# Changing an antibody against argininosuccinate lyase

The target is a Xanthomonadales protein annotated as argininosuccinate lyase, possibly just one domain of it. Its binding site spans strands and loops, mixing small residues with charged ones.

Target sequence: MRTVLLALSLFALPAVSHAYSFTITNSSSSRITGVEVSEDGRSWGYFDIGRGIPAGTSTEVVWDSSTDDSGCEWQVRATFADESVSDPTSFDFCEEDLEIEFDD

Starting antibody Fv: VH: QVQLVQSGAEVKKPGSSVKVSCKASGYTFDDIAMHWVRQAPGQGLEWMGWIDPYDGNTQYNEKFKGRVTITADKSTSTAYMELSSLRSEDTAVYYCARLGYDSSYWGQGTTVTVSS VL: DIQMTQSPSSLSASVGDRVTITCKASQNVNNQLAWYQQKPGKAPKSLISSASTLQSGVPSRFSGSGSGTDFTLTISSLQPEDFATYFCQQQRLGLYTFGQGTKVEIK

Here is the predicted structure of the unmutated complex.
């Protein structure tokens, strides 16, 4: 069972599209091996997270430039080394300093 | 039965280096970051940095950048912390730890004493 | 850097007392705060994660509350084995910062 804890920043400057990046914190007991986003909950894109995100750390995740001028609200889900998948959760990616935490 | 077993106590002279080991067992070493934390006598806990054992990627506390090197050997499930240019204020107990909401485990600590 | 300030630095209390320890962050850390107990000569032990989640095997007399910048650890009825130093710790924004600790002494 994987859960997502929302961390929203209130320091955002107005933006017409998502910020350049955001932070993922892995507070679970397993490595994150995939991070996906969707605007509609049906089509899912992947972030480049290299070798993944080890448990007990945080890392910056950067949007692909092909998504420039896309909207602010996206669903996010994570896949873990134990093959579990988090429930999709919506976030406002136009907020400055957005941090998304995954835990067990 | 997660265990983190550290190397023994060390006495060092100022200007030298120390390398502390931490052998992990009971979990998938490559999936979880290993942290190093120290505690000077009578003082609080100070985070030094972490390593991703999978690829050796590290992040360090800025205070120690340039003097600390954290490494890992996947074949032995062992992490290492090396602190160079030692000073008397580096006298402390050094801990390896898995830090996180659901998996906080600590080694037994390694006492490093720096004296002339 | 995020500074973590605990209050009080030390306290003495009797068995059965309600003990409250506070931790203040210099910046918002959301709920990304843990509490640790450390007894002399031992490594720290996790008590509370995510500000309020009690860790397995920790007695229910321990509880945590708060979010943002202000956090509280409460021991509802102090026991003799609760003599220890308590630390808060945050991990927001990839930083891992400990408070300076609060020593609890049993009368």
């Amino acid at each position: 069972m994987r859960t997502v804890l929302l961390a929203l920043s209130l320091f955002a400057l107005p933006a017409v599209s998502h910020a350049y990046s955001f932070t993922i914190t892995n507070s679970s007991s397993s490595r994150i091996t995939g991070v996906e986003v969707s605007e509609d909950g049906r089509s899912w894109g992947y972030f480049d997270i290299g070798r993944g995100i080890p448990a007990g750390t945080s890392t910056e995740v950067v949007w692909d430039s092909s998504t420039d001028d896309s909207g602010c609200e996206w669903q996010v889900r994570a896949t873990f080394a134990d093959e579990s998948v988090s429930d999709p959760t919506s976030f406002d990616f136009c907020e400055e300093d957005l941090e998304i935490e995954f835990d067990d | 039965q997660v265990q983190l077993v550290q190397s023994g106590a060390e006495v060092k002279k100022p200007g030298s280096s120390v390398k502390v080991s931490c052998k992990a067992s009971g979990y998938t070493f490559d999936d979880i970051a290993m942290h190093w934390v120290r505690q000077a006598p009578g003082q609080g806990l100070e985070w030094m940095g972490w390593i991703d054992p999978y690829d050796g990627n590290t992040q360090y506390n800025e205070k120690f950048k340039g003097r600390v090197t954290i490494t890992a050997d996947k074949s032995t499930s062992t992490a290492y912390m090396e602190l160079s240019s030692l000073r008397s204020e580096d006298t402390a107990v050094y801990y390896c730890a898995r830090l996180g909401y659901d998996s906080s485990y600590w080694g037994q600590g390694t006492t490093v004493t720096v004296s002339s | 850097d995020i500074q973590m300030t605990q209050s009080p630095s030390s306290l003495s209390a009797s068995v059965g007392d309600r003990v409250t320890i506070t931790c203040k962050a210099s910046q918002n850390v959301n709920n990304q705060l843990a509490w640790y107990q450390q007894k002399p000569g031992k490594a720290p032990k996790s008590l509370i994660s995510s500000a309020s989640t009690l860790q397995s095997g920790v007695p229910s007399r321990f509880s945590g509350s708060g979010s943002g910048t202000d956090f509280t650890l409460t021991i509802s009825s102090l026991q003799p084995e609760d003599f220890a130093t308590y630390f808060c710790q945050q991990q927001r924004l990839g930083l891992y910062t400990f408070g300076q600790g609060t020593k609890v002494e049993i009368k």

All structures and binding outcomes here are computational estimates, and none has been measured. Numbering runs sequentially along each chain. Each variant is built on and compared with the baseline, the best design so far.

## Heavy-chain I32L

Heavy-chain I32, in CDR-H1, rests against target A55. How is predicted binding affected by I32L?

Result: Negatively. Leucine still meets A55, so the contacts leave the decline unexplained. Branching farther from the backbone may suit this loop less well.

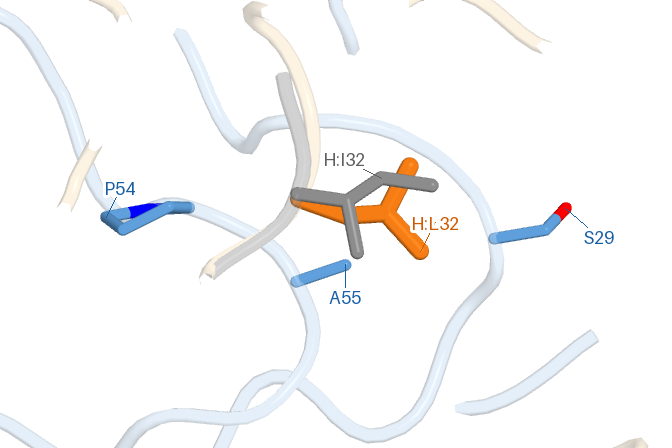
Heavy-chain I32L near target S29, P54 and A55, with the old side chain gray, the new one orange and the target blue. Only one of the repeated predictions is pictured each time, with dashes for its possible hydrogen bonds; a bond that most other predictions lack is treated as absent in the text.

## Heavy-chain I32P/D102G

Heavy-chain I32 touches target A55, while D102, in CDR-H3, sits near the like-charged target D104. Does I32P/D102G weaken predicted binding?

Result: Yes, severely. No reliable complex emerges. Proline could distort CDR-H1, whose backbone bonds to the target, but this variant cannot separate the changes.

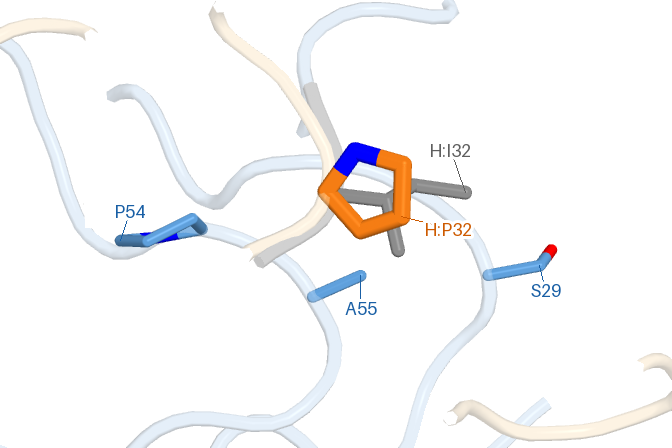
Heavy-chain I32P near target S29, P54 and A55.

## Light-chain S50T/L93R

Light-chain S50 has no steady partner, and the L93 backbone hydrogen-bonds to target E99. Does predicted binding survive S50T/L93R intact?

Result: Yes, intact. Threonine grazes target E101, arginine forms a salt bridge with target D97, and light-chain R92 bonds to D97's backbone. These gains may merely offset the lost E99 bond.

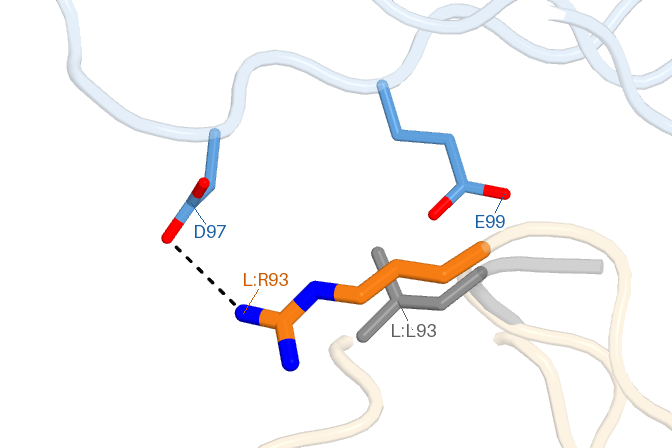
Light-chain L93R with target D97 and E99.

## Heavy-chain A33V/D102G

Heavy-chain A33 touches target P54 and shares a backbone hydrogen bond with A55. Heavy-chain D102 lies near target D104. How is modelled binding affected by A33V/D102G?

Result: It isn't, really. Valine adds contact with target G56 and T57, and the like-charge pairing disappears, but heavy-chain H35 loses its bond to G56. Since D102G is tolerated here, proline is the likelier culprit in I32P/D102G.

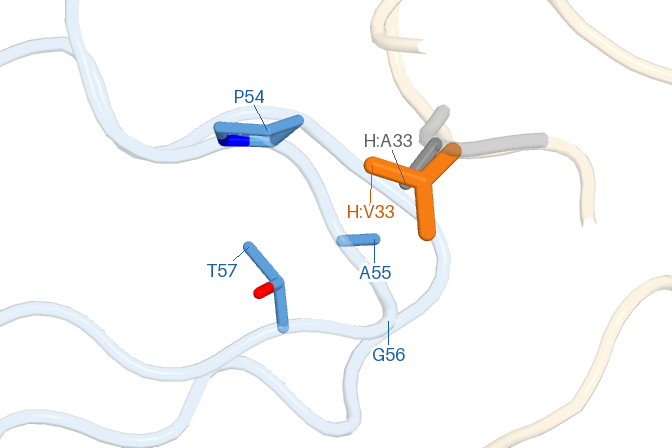
Heavy-chain A33V beside target P54, A55, G56 and T57.

## Heavy-chain S103D

Heavy-chain S103, in CDR-H3, makes no consistent target contact. Does S103D weaken predicted binding?

Result: No, it looks unaffected. Aspartate finds no partner either, which probably explains the indifference, although heavy-chain D102 now approaches the like-charged target D103.

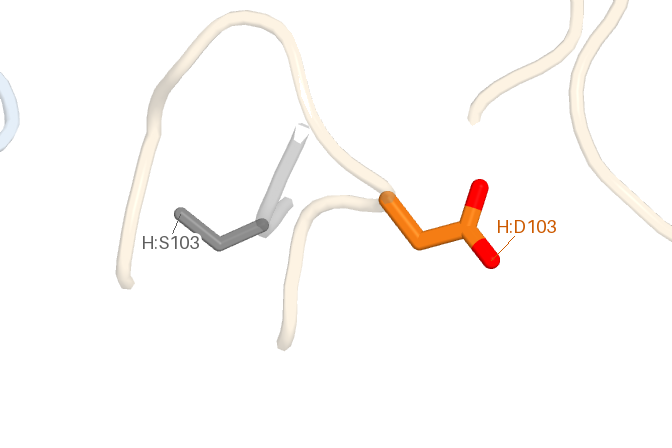
Heavy-chain S103D, with the old binder overlaid on the new pose and no target residue near enough to draw.

## Light-chain Q32N

Light-chain Q32, in CDR-L1, hydrogen-bonds to target E99 and leans against E101. Does modelled binding survive Q32N intact?

Result: Yes. The shorter amide keeps the E99 bond and gives up E101. New bonds from light-chain Q91 and R92 to target S58 and D97, respectively, may compensate.

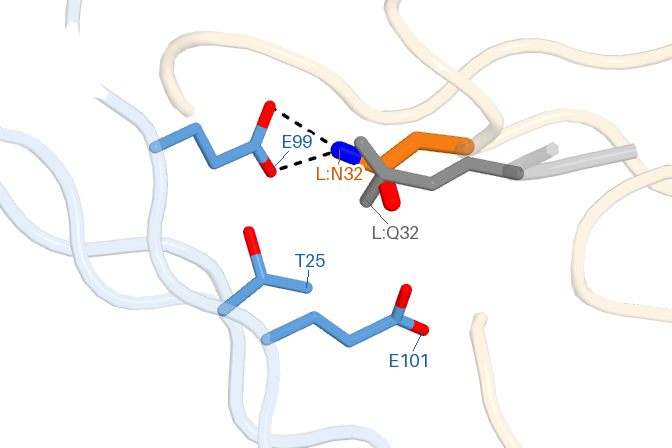
Light-chain Q32N with target T25, E99 and E101.

## Heavy-chain D52Q and light-chain Y96T

Heavy-chain D52, in CDR-H2, forms a salt bridge with target R31 and touches P54. Light-chain Y96 hydrogen-bonds to the target G56 backbone. How is predicted binding affected by this pair?

Result: Very negatively, with no dependable docking. Glutamine lacks the charge and threonine probably lacks the reach, so either could be responsible.

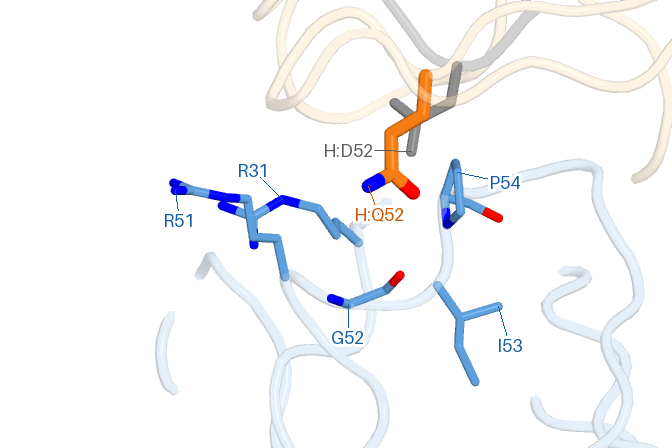
Heavy-chain D52Q near target R31, R51 and P54.

## Heavy-chain D31V and light-chain Q32N

Heavy-chain D31 lies against target R31 in a salt bridge, and its backbone bonds to A55. Light-chain Q32 contacts target E99 and E101. Do these changes weaken predicted binding?

Result: Yes, sharply, leaving the pose uncertain. Q32N alone is neutral, which implicates D31V. Short, branched valine may surrender the salt bridge without offering anything in return.

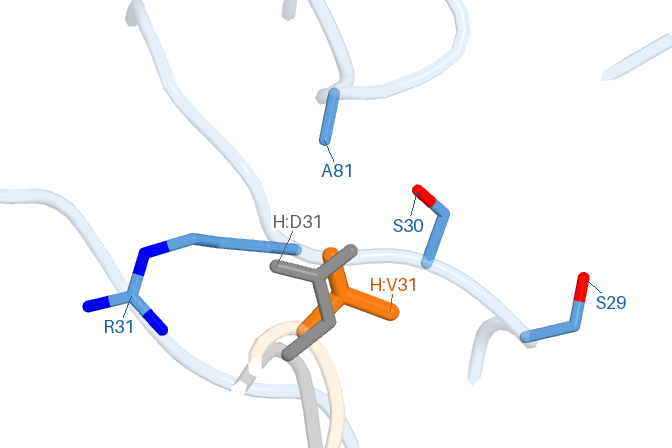
Heavy-chain D31V near target S30, R31 and A81.

## Heavy-chain A33W/H35N

Heavy-chain A33 meets target P54 and A55, and H35 bonds to the target G56 backbone. Does predicted binding survive A33W/H35N intact?

Result: No, it weakens greatly, and no convincing complex forms. Tryptophan plausibly crowds this close backbone approach, though asparagine may share the blame.

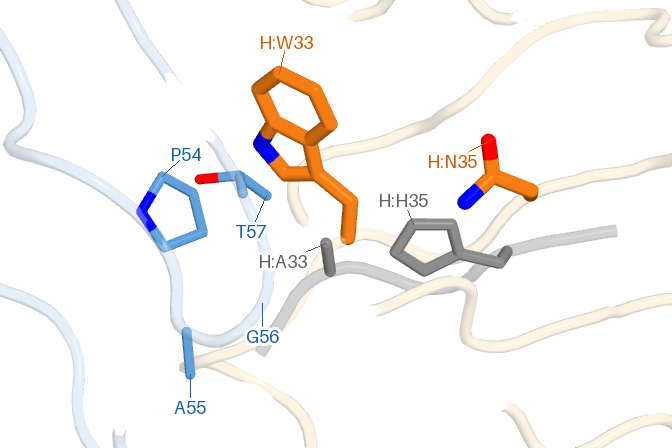
Heavy-chain A33W/H35N beside target P54, A55, G56 and T57.

## Light-chain N30S/L93S

Light-chain N30 brushes target A7 and L8, while the L93 backbone bonds to target E99. How is modelled binding affected by N30S/L93S?

Result: Hardly at all. S30 skims target L8 and E99, S93 skims S58, and light-chain Q32 picks up target T25. Neither original side chain appears essential.

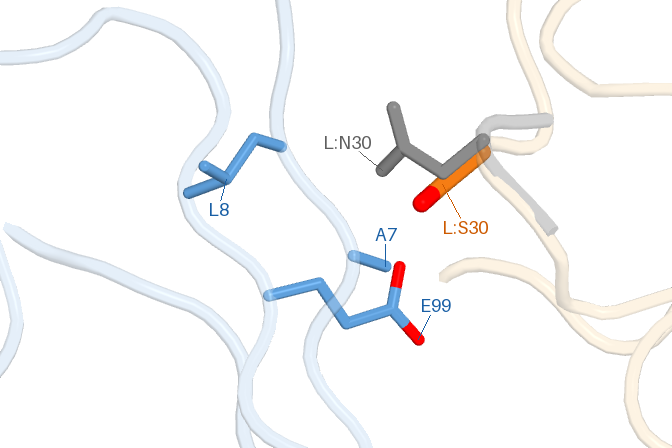
Light-chain N30S near target A7, L8 and E99, with the old binder overlaid on the new pose.

## Heavy-chain D102F/S103T

Heavy-chain D102 neighbors target D104, and S103 has no regular partner. Does D102F/S103T weaken predicted binding?

Result: Yes, drastically. No trustworthy pose remains to explain why. Each position has tolerated another change, so added bulk or an altered CDR-H3 shape may be at fault.

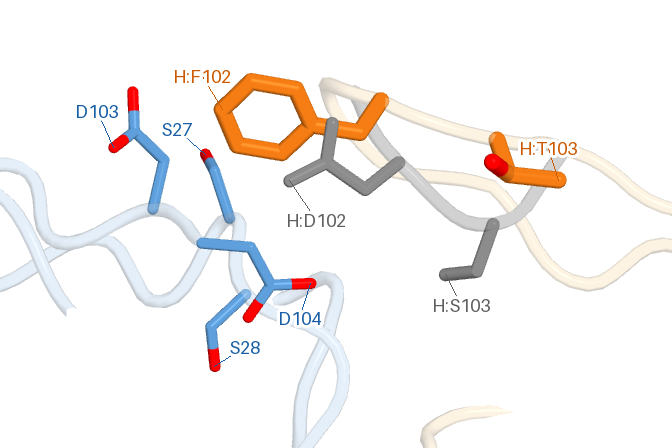
Heavy-chain D102F/S103T, overlaid on the earlier pose, near target S27, S28, D103 and D104.

## Heavy-chain I32V/Y101G

Heavy-chain I32 contacts target A55, and Y101, in CDR-H3, lies against target S27. Does predicted binding survive I32V/Y101G intact?

Result: Yes, and it improves. Valine retains A55, while glycine makes backbone-to-backbone hydrogen bonds with target S27 and S28. Removing the ring may let the loops draw closer, but neither change is tested alone. Both enter the baseline.

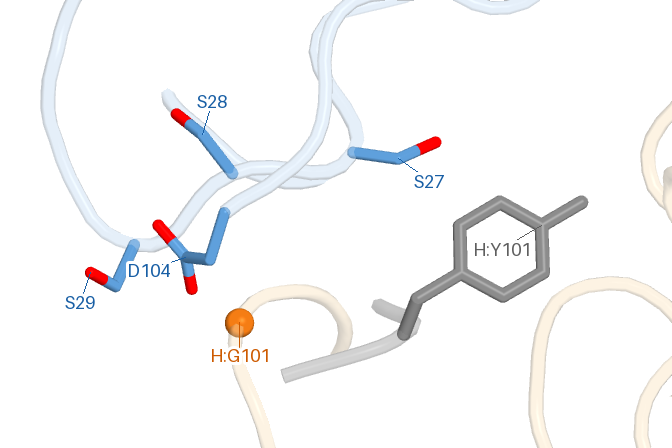
Heavy-chain Y101G near target S27, S28 and S29, with the old binder overlaid on the new pose.

## Heavy-chain G101R and light-chain N30R

Heavy-chain G101 bonds to target S27 and S28. In this baseline, light-chain N30 touches target A7 and bonds to L8's backbone. How is predicted binding affected by two arginines?

Result: It isn't, really. Heavy-chain R101 forms a salt bridge with target D103, and light-chain R30 forms one with target E95. Lost glycine backbone bonds and the cost of ordering long side chains may cancel these gains.

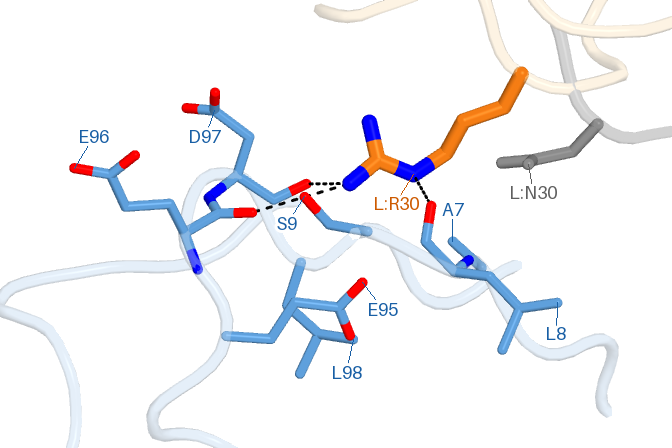
Light-chain N30R near target L8, E95 and D97.

## Light-chain N28L

Light-chain N28, in CDR-L1, hydrogen-bonds to the target L8 backbone. Does N28L weaken modelled binding?

Result: No, it looks unaffected. Leucine settles against target F11 instead, apparently an even exchange of a polar contact for a hydrophobic one.

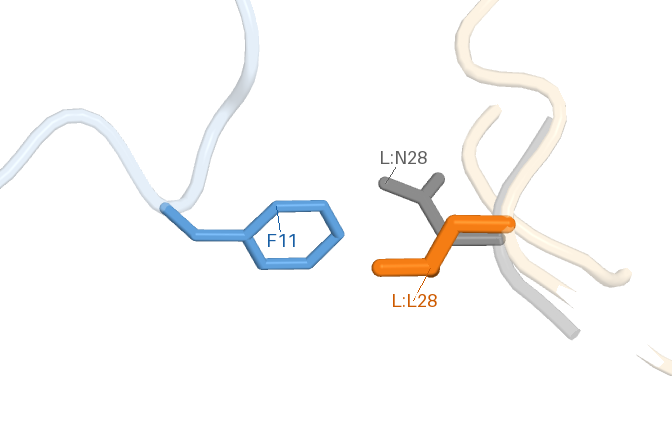
Light-chain N28L beside target F11, with the old binder overlaid on the new pose.

## Light-chain L93G

Light-chain L93, in CDR-L3, bonds to target E99 through its backbone. Does predicted binding survive L93G intact?

Result: Yes, intact. Glycine makes the same bond. With arginine and serine also tolerated, the side chain here seems to matter little.

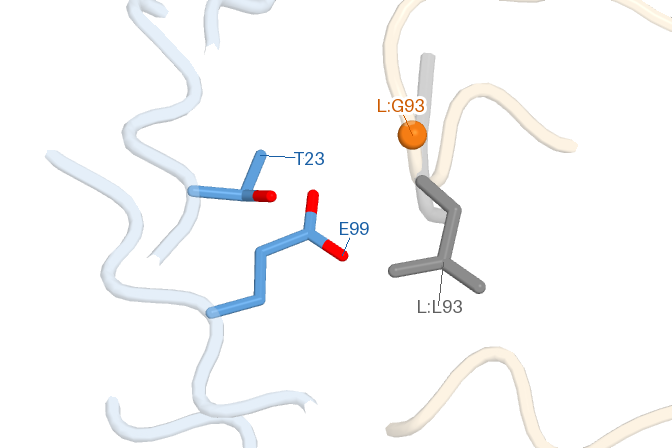
Light-chain L93G near target T23 and E99.

## Heavy-chain D52W

Heavy-chain D52 pairs with target R31 and sits against P54. How is predicted binding affected by D52W?

Result: Very negatively, and the antibody has no reliable placement. Tryptophan removes the charge and adds bulk. Together with the glutamine variant, this suggests a need for a compact acid.

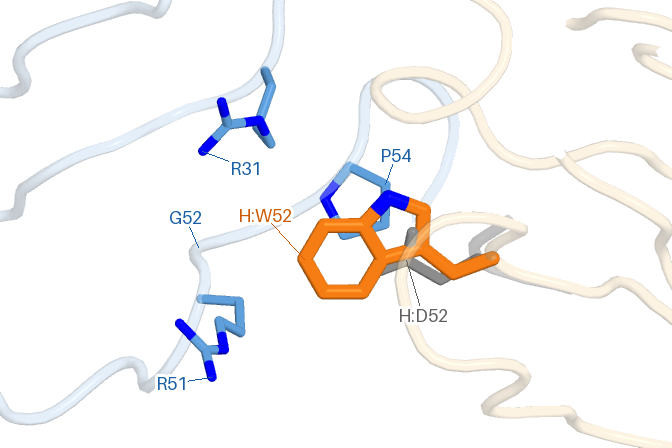
Heavy-chain D52W near target R31, R51 and P54.

## Heavy-chain D31Y

Heavy-chain D31 holds target R31 through packing and a salt bridge, and bonds to the A55 backbone. Does D31Y weaken predicted binding?

Result: No, it strengthens it. Tyrosine keeps the A55 bond, spreads across target S30, R31 and A81, and hydrogen-bonds to A81's backbone. That reach, which valine lacks, probably outweighs the lost salt bridge. The gain comes despite heavy-chain G101 losing its bond to target S27 and light-chain R92 its salt bridge to target E99. D31Y joins the baseline.

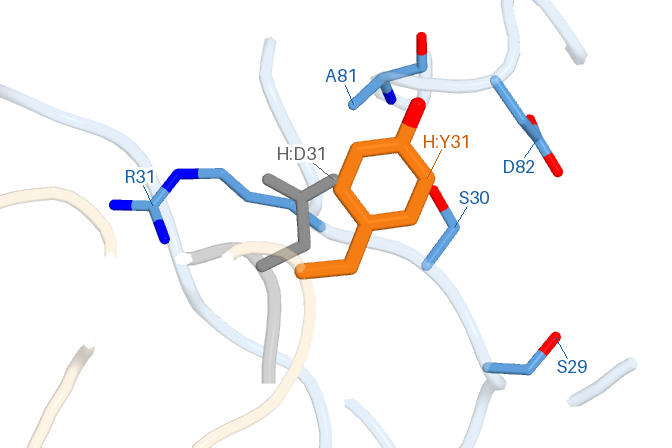
Heavy-chain D31Y with target S30, R31 and A81.

## Light-chain S50R

In this baseline, light-chain S50, in CDR-L2, hydrogen-bonds to target E101. Does modelled binding survive S50R intact?

Result: Yes, with little difference. Arginine forms salt bridges with target E101 and D103, but heavy-chain D102 also comes near that D103. Repulsion and the cost of displacing water may absorb the benefit.

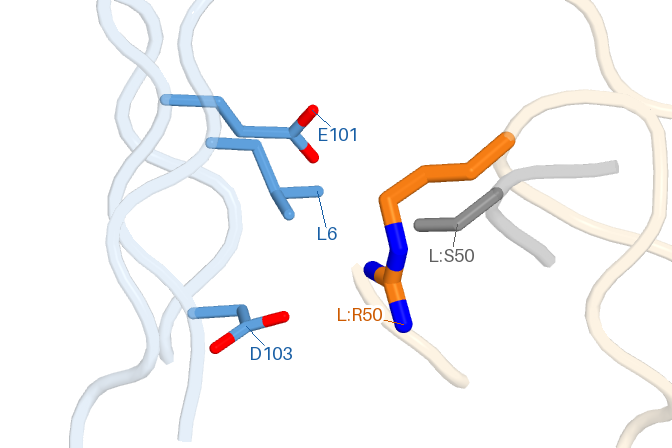
Light-chain S50R near target L6, E101 and D103.

## What the target wants

The best design carries heavy-chain D31Y/I32V/Y101G. Its predicted binding is far better than the starting antibody's, and its modelled interface is moderately confident.

Final sequence: VH: QVQLVQSGAEVKKPGSSVKVSCKASGYTFDYVAMHWVRQAPGQGLEWMGWIDPYDGNTQYNEKFKGRVTITADKSTSTAYMELSSLRSEDTAVYYCARLGGDSSYWGQGTTVTVSS VL: DIQMTQSPSSLSASVGDRVTITCKASQNVNNQLAWYQQKPGKAPKSLISSASTLQSGVPSRFSGSGSGTDFTLTISSLQPEDFATYFCQQQRLGLYTFGQGTKVEIK

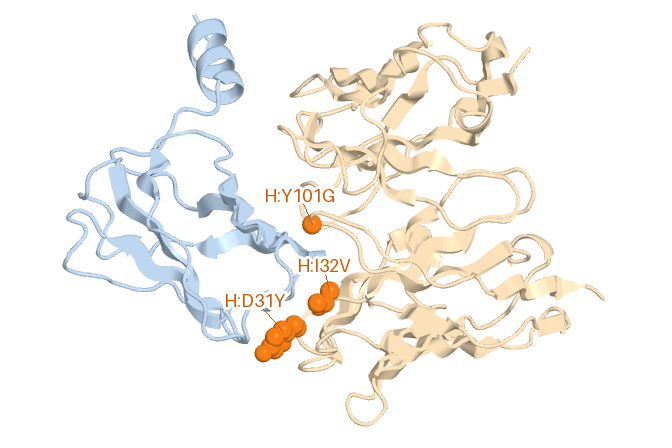
The final complex, with the target pale blue, the binder pale orange and the changed side chains as orange spheres.

The predictions favor a close fit around target R31 and P54 through T57. Heavy-chain 31 does best with tyrosine, which covers R31 and reaches A81, while heavy-chain 52 favors aspartate to meet R31's charge. Heavy-chain 32 suits valine or isoleucine, and 33 suits alanine or valine, preserving the backbone bond to target A55. Heavy-chain H35 and light-chain Y96 supply hydrogen bonds to target G56, though neither is tested alone. Glycine at heavy-chain 101, paired with V32, is favored beside target S27 and S28.

The light chain is more permissive at 28, 30, 32, 50 and 93, but extra salt bridges to the target's acidic patch bring no predicted gain. The predictions argue against leucine or proline at heavy-chain 32, valine at 31 and tryptophan at 52. They also disfavor heavy-chain A33W/H35N, heavy-chain D102F/S103T, and heavy-chain D52Q combined with light-chain Y96T.